# Editing a minibinder against a YafQ family toxin

Target, a type II toxin-antitoxin system YafQ family toxin from Alphaproteobacteria: MRRLNATSRFRKDSARLERRGLSLEKMLRIVREIRLTGSPPVSTRPHILIGDWAGHLECHIAPDWLLIYQVDDNEVLLHRTGTHSDLFG

Starting binder, 88 residues: MSNKKDFTSIIAVGDHIVMIRGNKDKKPKPYILPSIDNEASAKVYSPDNYSKKELKKILKKNRKEIIKAFKENGDKEGLKAFKAFMKQ

Here is the predicted structure of the unmutated complex.
């Protein structure tokens, strides 16, 4: 199983979502799958990001709930999470 | 300018994910997502569903590994929050 780390910004993002009443449970289950297999469920539609986020992946925890992360054989690094507006807007 | 800092720290201990919600001014609240033997849906031990005493009992089993994981990740706020929760 891969190690798990998160950025300071991810920790703040997560707190913001919880203040809004969102349960992080669904995200944590998806993160666990990434730790096990290196990929989230196909239904989350993971894809490579470009530009400022080159080398990062994005997946959808829910229709307007994104997770930006990196993964290799040894580690999962969580960068950002939130709505499209939270992350890009 | 108010400088209020909420955070949610997340670490892995074995096949468990431990999450601790913290704030400088508030008591920390841990969540645990353990491995589930036979189901894709994970059971969450949270302060919404479990008493502080029950959560401490679960966390105590892995106290050393939890502290090590926070240190290895450089998550000083998460480590401080975990220790504060365990003292309550």
């Amino acid at each position: 199983m891969r190690r798990l780390n998160a950025t300071s910004r991810f920790r703040k993002d997560s707190a913001r979502l919880e203040r809004r009443g969102l349960s992080l449970e669904k995200m944590l289950r998806i993160v666990r799958e990434i730790r096990l297999t290196g990929s989230p469920p196909v239904s989350t539609r993971p894809h490579i990001l470009i530009g400022d986020w080159a080398g990062h992946l994005e997946c959808h925890i829910a229709p307007d709930w994104l997770l930006i992360y990196q993964v290799d054989d040894n580690e999962v690094l969580l960068h950002r999470t939130g709505t499209h507006s939270d992350l890009f807007g | 300018m108010s400088n209020k800092k909420d955070f949610t720290s997340i670490i892995a201990v074995g096949d468990h994910i431990v999450m601790i919600r913290g704030n400088k001014d508030k008591k920390p609240k841990p969540y645990i997502l353990p491995s589930i033997d036979n189901e894709a849906s994970a059971k969450v031990y949270s302060p919404d569903n479990y008493s502080k005493k029950e959560l401490k009992k679960i966390l105590k089993k892995n106290r050393k590994e939890i502290i090590k994981a926070f240190k290895e990740n450089g998550d000083k706020e998460g480590l401080k929050a975990f220790k504060a929760f365990m003292k309550q």

The site is largely helical, with a hydrophobic patch formed by target Leu4, Leu24, Leu28, Val31 and Leu78. The binder lays its strands across this patch, presenting Ile10, Ala12, Ile17, Met19 and Leu33. Around it runs a charged rim that includes target Arg11, Glu18, Arg19, Arg32 and Arg35.

Every structure here is a computed model, and every binding outcome is a prediction, with nothing measured.

## Trial 1: Thr8→Val

Binder Thr8, in the first strand, makes a backbone-to-backbone hydrogen bond with target Arg11, rests against target Ser14 and hydrogen-bonds to target Glu18. Here's what Thr8→Val does to this binder: it raises predicted affinity, so the variant becomes the incumbent, the design that further edits build on.

Val8 keeps the backbone bond and packs against target Ser14, Ala15 and Leu24. Trading a hydroxyl for a methyl preserves the branched, strand-friendly shape, and the added nonpolar contact probably outweighs the lost hydrogen bond.

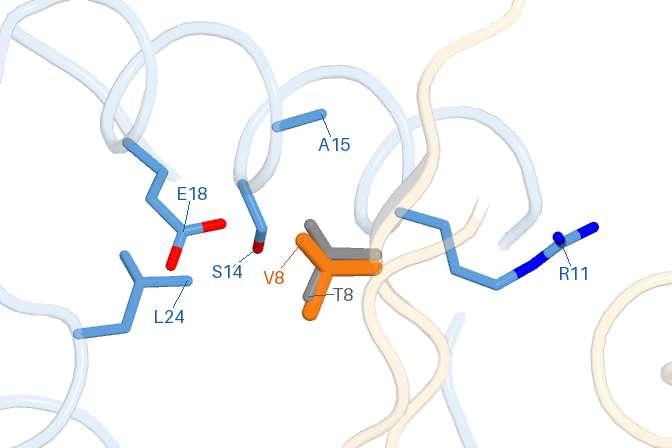
Thr8→Val, with the old side chain gray, the new one orange, and target Arg11, Ser14, Ala15, Glu18 and Leu24 blue. These views use one predicted model apiece and draw its polar contacts as dashes; the description keeps to bonds found in a majority of the models.

## Trial 2: Ser9→Gln

Next along the strand, binder Ser9 only grazes target Arg11. With Ser9→Gln, the binder's predicted hold on the target loosens sharply, and the edit is dropped.

The model finds no reliable arrangement for the complex. A longer side chain may disturb how this strand sits, but there are no trustworthy contacts to confirm that.

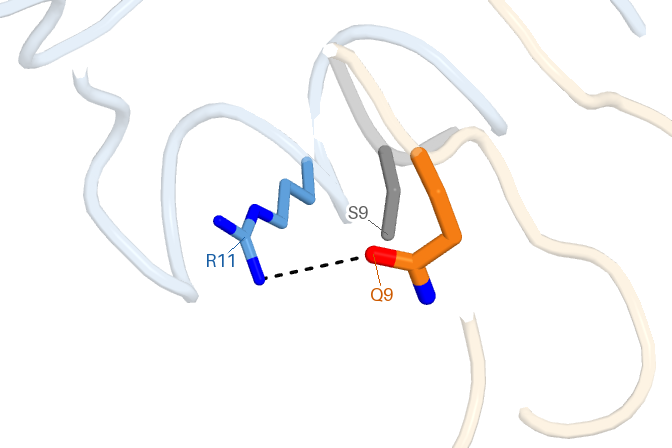
Ser9→Gln beside target Arg11.

## Trial 3: Asp6→Tyr, Ser9→Trp and Leu33→Trp

Binder loop residue Asp6 forms a salt bridge with target Arg19, Ser9 brushes target Arg11, and third-strand Leu33 lies against target Leu28, Arg29 and Arg32. On this prediction, the three aromatic replacements would make binding much weaker. The incumbent stays.

No dependable pose emerges. Crowding from the tryptophans and removal of the salt bridge are both plausible causes, and this trial cannot separate them.

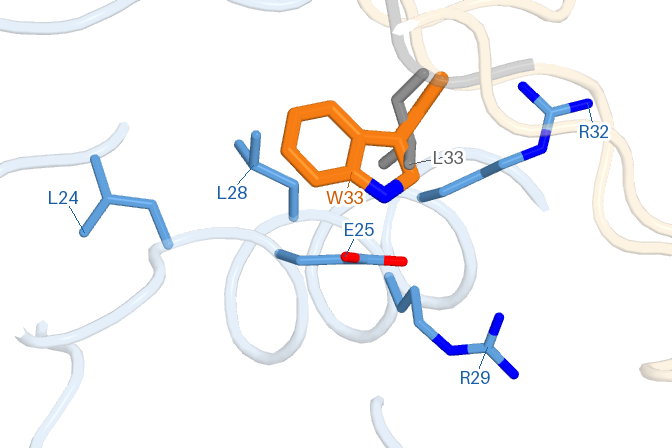
Leu33→Trp with target Leu24, Glu25, Leu28, Arg29 and Arg32.

## Trial 4: Phe7→His, Arg21→Phe and Leu33→Ile

In the binder's strands, Phe7 lightly touches target Arg11 and Ala15, Arg21 forms a salt bridge with target Glu18, and Leu33 meets target Leu28, Arg29 and Arg32. Swapping in these edits is expected to leave a weaker binder, so none is kept.

His7 has no lasting contact, Phe21 packs against target Ser14, Ala15, Glu18 and Leu24, and Ile33 loses target Arg29. Binder Lys29 takes over the salt bridge, while Val8 gains target Arg11 but loses target Ser14 and Leu24. The new phenyl ring may compete with Val8 for the same surface.

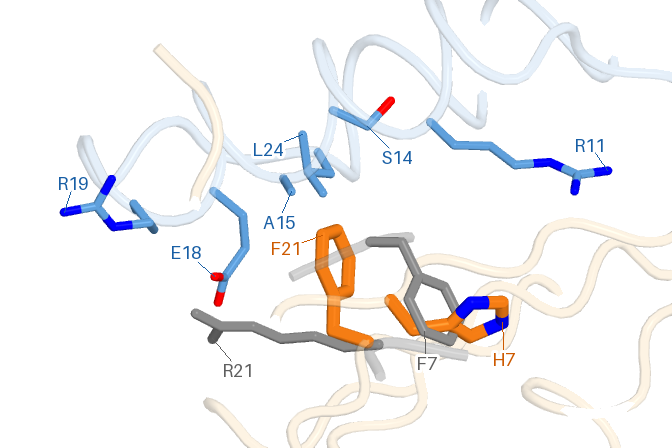
Arg21→Phe and Phe7→His with target Arg11, Ser14, Ala15, Glu18, Arg19 and Leu24.

## Trial 5: Glu39→Gln

Binder Glu39 sits in a loop, just within reach of target Arg29. Benchmarked against the incumbent, Glu39→Gln ranks about equally for predicted binding and is not adopted.

Gln39 makes no persistent contact, and the original charge seems to contribute little.

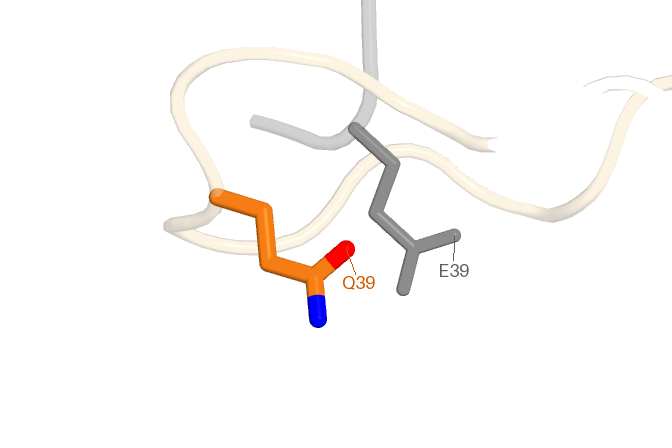
Glu39→Gln, with the old binder overlaid on the new pose and no target residue near enough to draw.

## Trial 6: Asn3→Trp, Ala12→Leu and Ile36→Trp

In the binder's loops, Asn3 contacts target Arg19, and Ile36 contacts target Arg32 and Leu36. First-strand Ala12 sits against target Leu4 and Arg35. For this variant, predicted affinity falls far below the incumbent's, and the edits are discarded.

The binder cannot be placed with confidence. All three side chains grow, so crowding is a reasonable guess, perhaps where leucine replaces the small alanine.

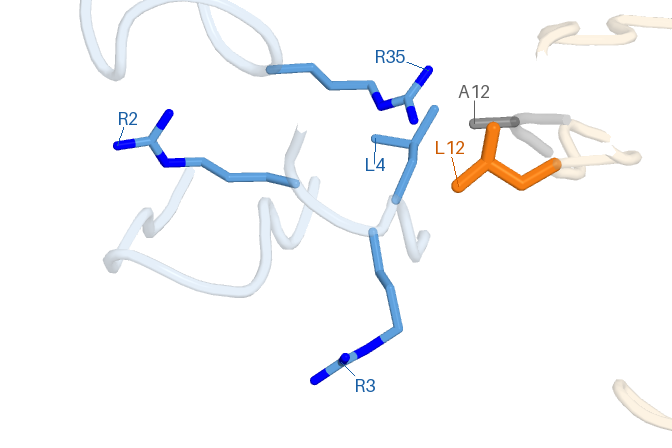
Ala12→Leu with target Arg2, Arg3, Leu4 and Arg35.

## Trial 7: Ser35→Ala, Val44→Ile and Asn73→Lys

Binder loop residues Ser35 and Val44 respectively skim target Arg32 and pack against target Glu25. Asn73, on the binder's helix, hydrogen-bonds to the backbone of target Leu4 and leans on target Asn5. Here's what the combination does: it greatly lowers predicted affinity, leaving the incumbent in place.

Ala35 has no stable contact, Ile44 adds target Arg29, and Lys73 hydrogen-bonds to both target Leu4 and Asn5. Elsewhere, binder Asn3, Val8 and Leu33 lose their packing with target Arg19, Leu24 and Arg29, respectively. Such scattered losses suggest that the binder shifts.

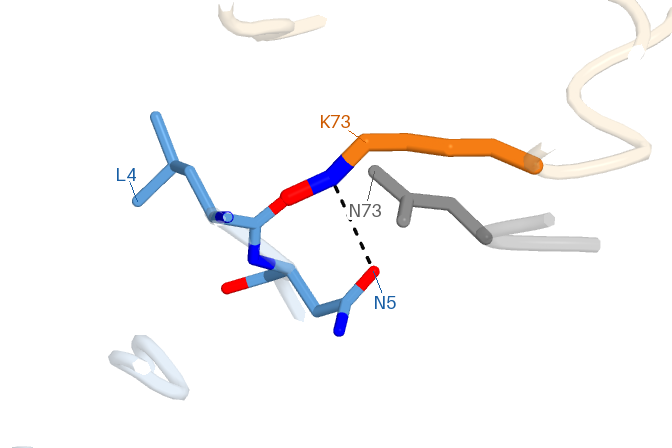
Asn73→Lys beside target Leu4 and Asn5.

## Trial 8: Ala40→Glu

Binder Ala40 is a loop residue with no regular partner on the target. With Ala40→Glu, the modelled hold is essentially unchanged, and alanine stays.

Glu40 finds no partner either, which probably explains the result. Neighboring Glu39 comes near the like-charged target Glu33 without evident cost.

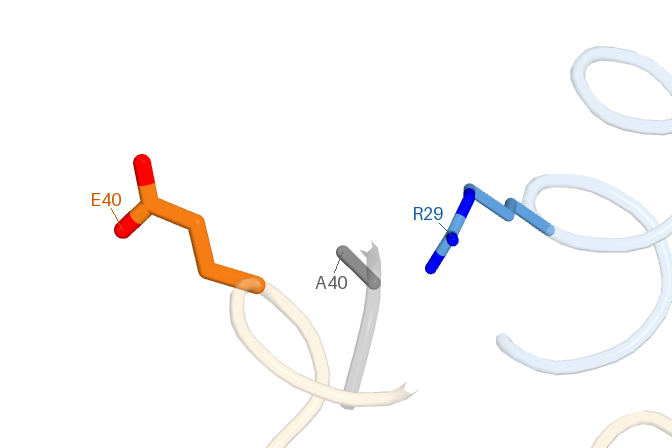
Ala40→Glu near target Arg29.

## Trial 9: Gly22→Gln, Lys29→Thr and Ser35→Ala

Binder Gly22 and Lys29, in the second and third strands, make no sustained target contact, and Ser35 only skims target Arg32. On this prediction, the edits would make binding much stronger. All three join Val8 in the new incumbent.

None of the new side chains steadily touches the target. Binder Phe7 now packs against target Arg11 and Arg21 against target Ala15, while Asn3 leaves target Arg19. These contacts hardly explain so large a gain. Replacing glycine and adding threonine may steady the sheet, but no single edit can claim the credit.

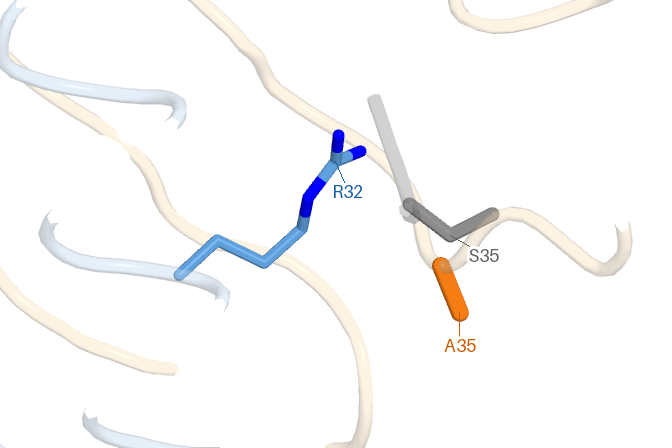
Ser35→Ala beside target Arg32.

## Trial 10: Leu33→His, Ala42→Tyr and Asp75→Trp

Binder Leu33 covers target Leu28, Arg29 and Arg32. In the loops, Ala42 grazes target Arg29 and Asp75 forms a salt bridge with target Arg11. Swapping in these edits is predicted to leave a far weaker binder, so they are set aside.

The model settles on no credible pose. Putting polar histidine on a hydrophobic contact, removing a charge pair and adding bulk could each contribute.

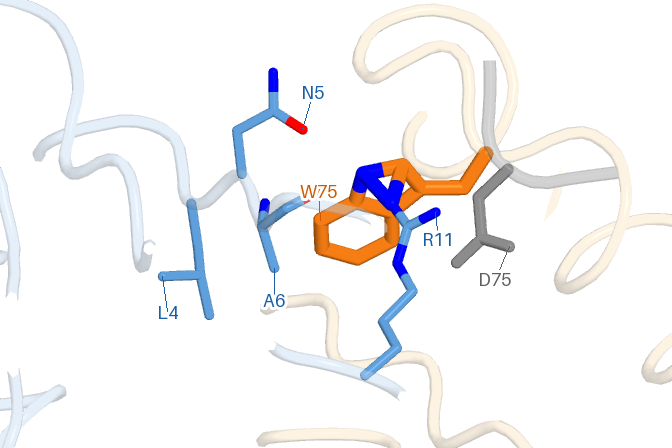
Asp75→Trp with target Leu4, Asn5, Ala6 and Arg11.

## Trial 11: Asp6→Leu, Ile17→Val and Val44→Ile

Binder Asp6 pairs with target Arg19, second-strand Ile17 nestles against target Leu4, Val31 and Arg32, and Val44 meets target Glu25. Benchmarked against the incumbent, this variant ranks far lower for predicted binding and is dropped.

Its placement is too uncertain to read contacts from. Leucine cannot form the salt bridge, and the shorter Val17 may underfill the hydrophobic patch, though neither effect is isolated.

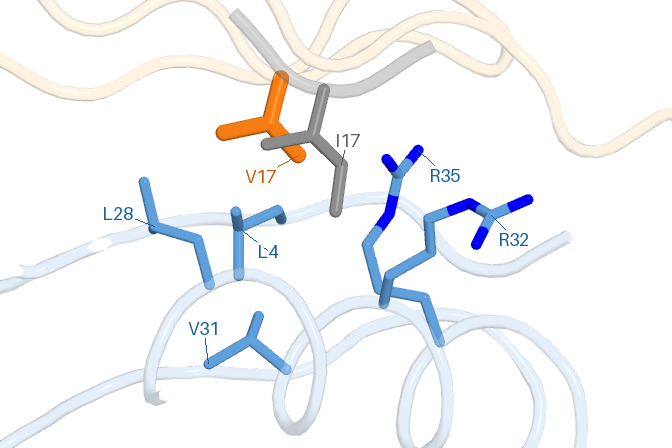
Ile17→Val with target Leu4, Leu28, Val31, Arg32 and Arg35.

## Trial 12: Ile11→Val

Binder Ile11, in the first strand, makes glancing contact with target Leu4. For the Ile11→Val variant, computed affinity stays about level, and the incumbent is retained.

Val11 touches the same residue just as lightly, so the missing carbon appears to matter little to the interface.

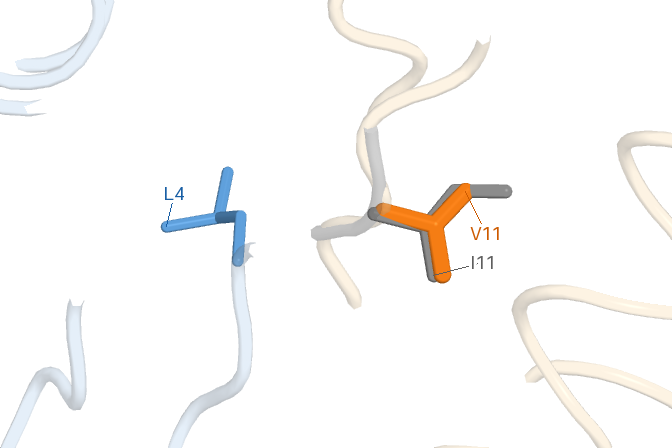
Ile11→Val beside target Leu4.

## Trial 13: Asn73→Lys

This edit now comes alone, replacing the binder asparagine that bonds to the backbone of target Leu4 and rests on target Asn5. Here's what Asn73→Lys does: it lowers predicted affinity steeply. Asparagine stays.

Lys73 keeps the backbone bond and adds a hydrogen bond to target Asn5, while binder Tyr31 and Val44 gain target Leu28 and Arg29, respectively. However, Phe7 loses its packing with target Arg11, and Ala12 with target Leu4 and Arg35. The long, positive lysine may unseat the first strand on this arginine-rich surface. It could also account for much of the loss in trial 7.

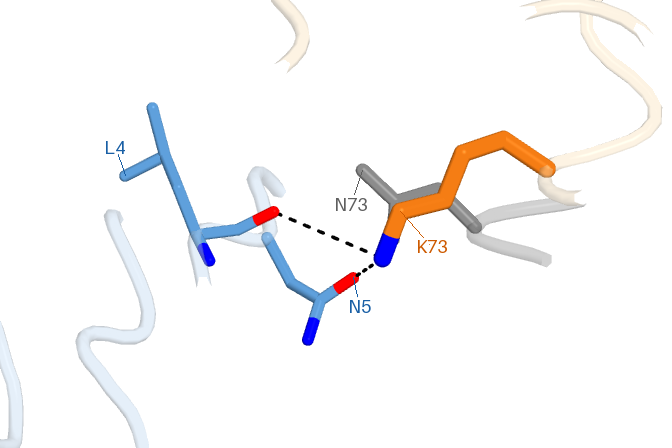
Asn73→Lys with target Leu4 and Asn5.

## Trial 14: His16→Gly

Binder His16, in the second strand, has only marginal contact with target Arg35. With His16→Gly, the predicted hold loosens, and the edit is not kept.

Gly16 makes a backbone hydrogen bond to that arginine, but binder Asn73 and Asp75 stop packing against target Asn5 and Arg11, respectively. Glycine's flexibility may weaken the sheet, with effects well beyond its own position.

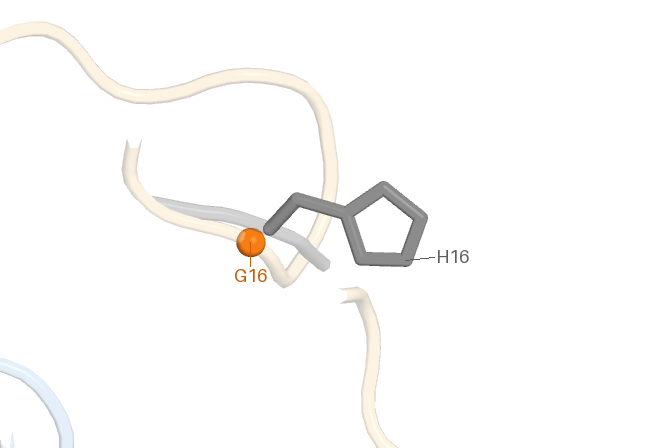
His16→Gly, with no target residue close enough to show.

## Trial 15: Asp15→Ile, Ile36→Asp and Asn73→Tyr

In the binder's loops, Asp15 rests on target Met1 and Ile36 now just brushes target Arg32. Asn73 holds the backbone of target Leu4. On this prediction, the three edits would make binding far weaker, so the incumbent stands.

Ile15 and Asp36 keep similar contacts, but Tyr73 loses the hydrogen bond and merely grazes target Arg3, Leu4 and Asn5. Binder Asp75 loses its packing with target Arg11, although Arg21 gains a bond to the backbone of target Ala15. Tyrosine is the likeliest cause, though it is not tested alone.

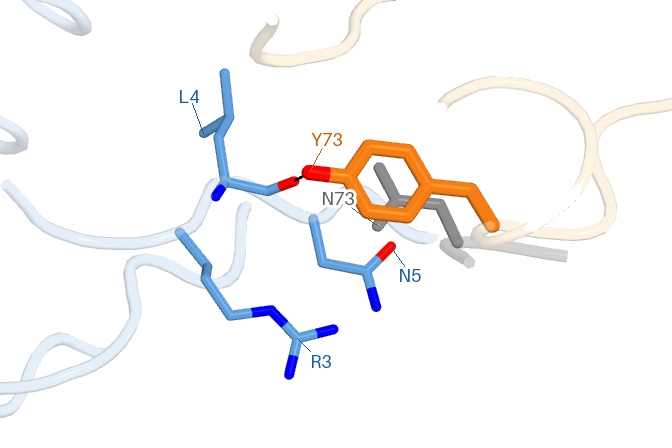
Asn73→Tyr with target Arg3, Leu4 and Asn5.

## Trial 16: Asp6→Leu, Val44→Asn and Asp75→Glu

These binder loop residues all work the rim: Asp6 pairs with target Arg19, Val44 packs against target Glu25, and Asp75 pairs with target Arg11. Swapping in the edits is expected to leave a much weaker binder, and they are rejected.

Leu6 touches target Arg19 without a salt bridge, Asn44 has no steady partner, and Glu75 preserves its charge pair. Binder Tyr31 gains target Glu25 and Leu28, while Asp48 nears the like-charged target Glu25. The first strand seems to slip: Phe7's packing and Val8's backbone bond with target Arg11 both disappear, and Ile10 loses target Leu4.

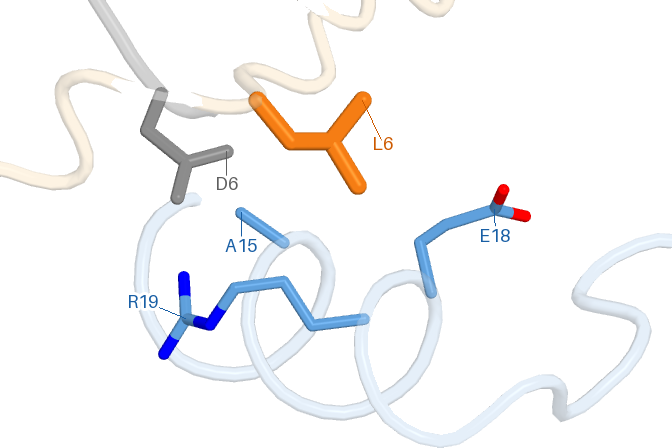
Asp6→Leu with target Ala15, Glu18 and Arg19.

## The resulting design

The best design overall: MSNKKDFVSIIAVGDHIVMIRQNKDKKPTPYILPAIDNEASAKVYSPDNYSKKELKKILKKNRKEIIKAFKENGDKEGLKAFKAFMKQ

It carries Thr8→Val, Gly22→Gln, Lys29→Thr and Ser35→Ala. Its predicted binding is far better than the starting binder's, and its interface is modelled with confidence.

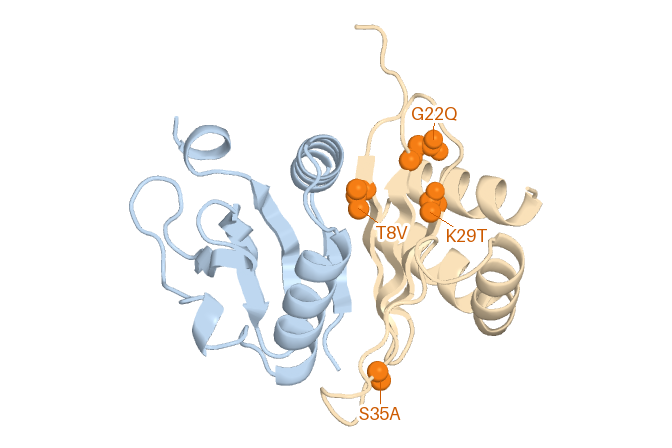
The final complex, with the target pale blue, the binder pale orange and side chains that differ from the start as orange spheres.

## What this target wants from a binder

The predictions favor a sheet that covers the hydrophobic patch with modest nonpolar side chains: binder Val8, Ile10, Ala12, Ile17, Met19 and Leu33. Valine at position 8 is the only gain traced to one edit. Gln22, Thr29 and Ala35 are favored as a group, possibly because they support the fold.

At the rim, the favored design pairs binder Asp6 with target Arg19, Arg21 with target Glu18, and Asp75 with target Arg11. It also keeps a compact, neutral Asn73 bonded to the backbone of target Leu4.

The predictions argue directly against Gln9, Gly16 and Lys73 in the binder. Bulky replacements over the patch and removal of the salt bridges also fare poorly, though only tested in combinations, while the peripheral edits at binder positions 11, 39 and 40 change little. Above all, the models seem to favor keeping the first strand seated, since new contacts elsewhere repeatedly fail to make up for those it loses.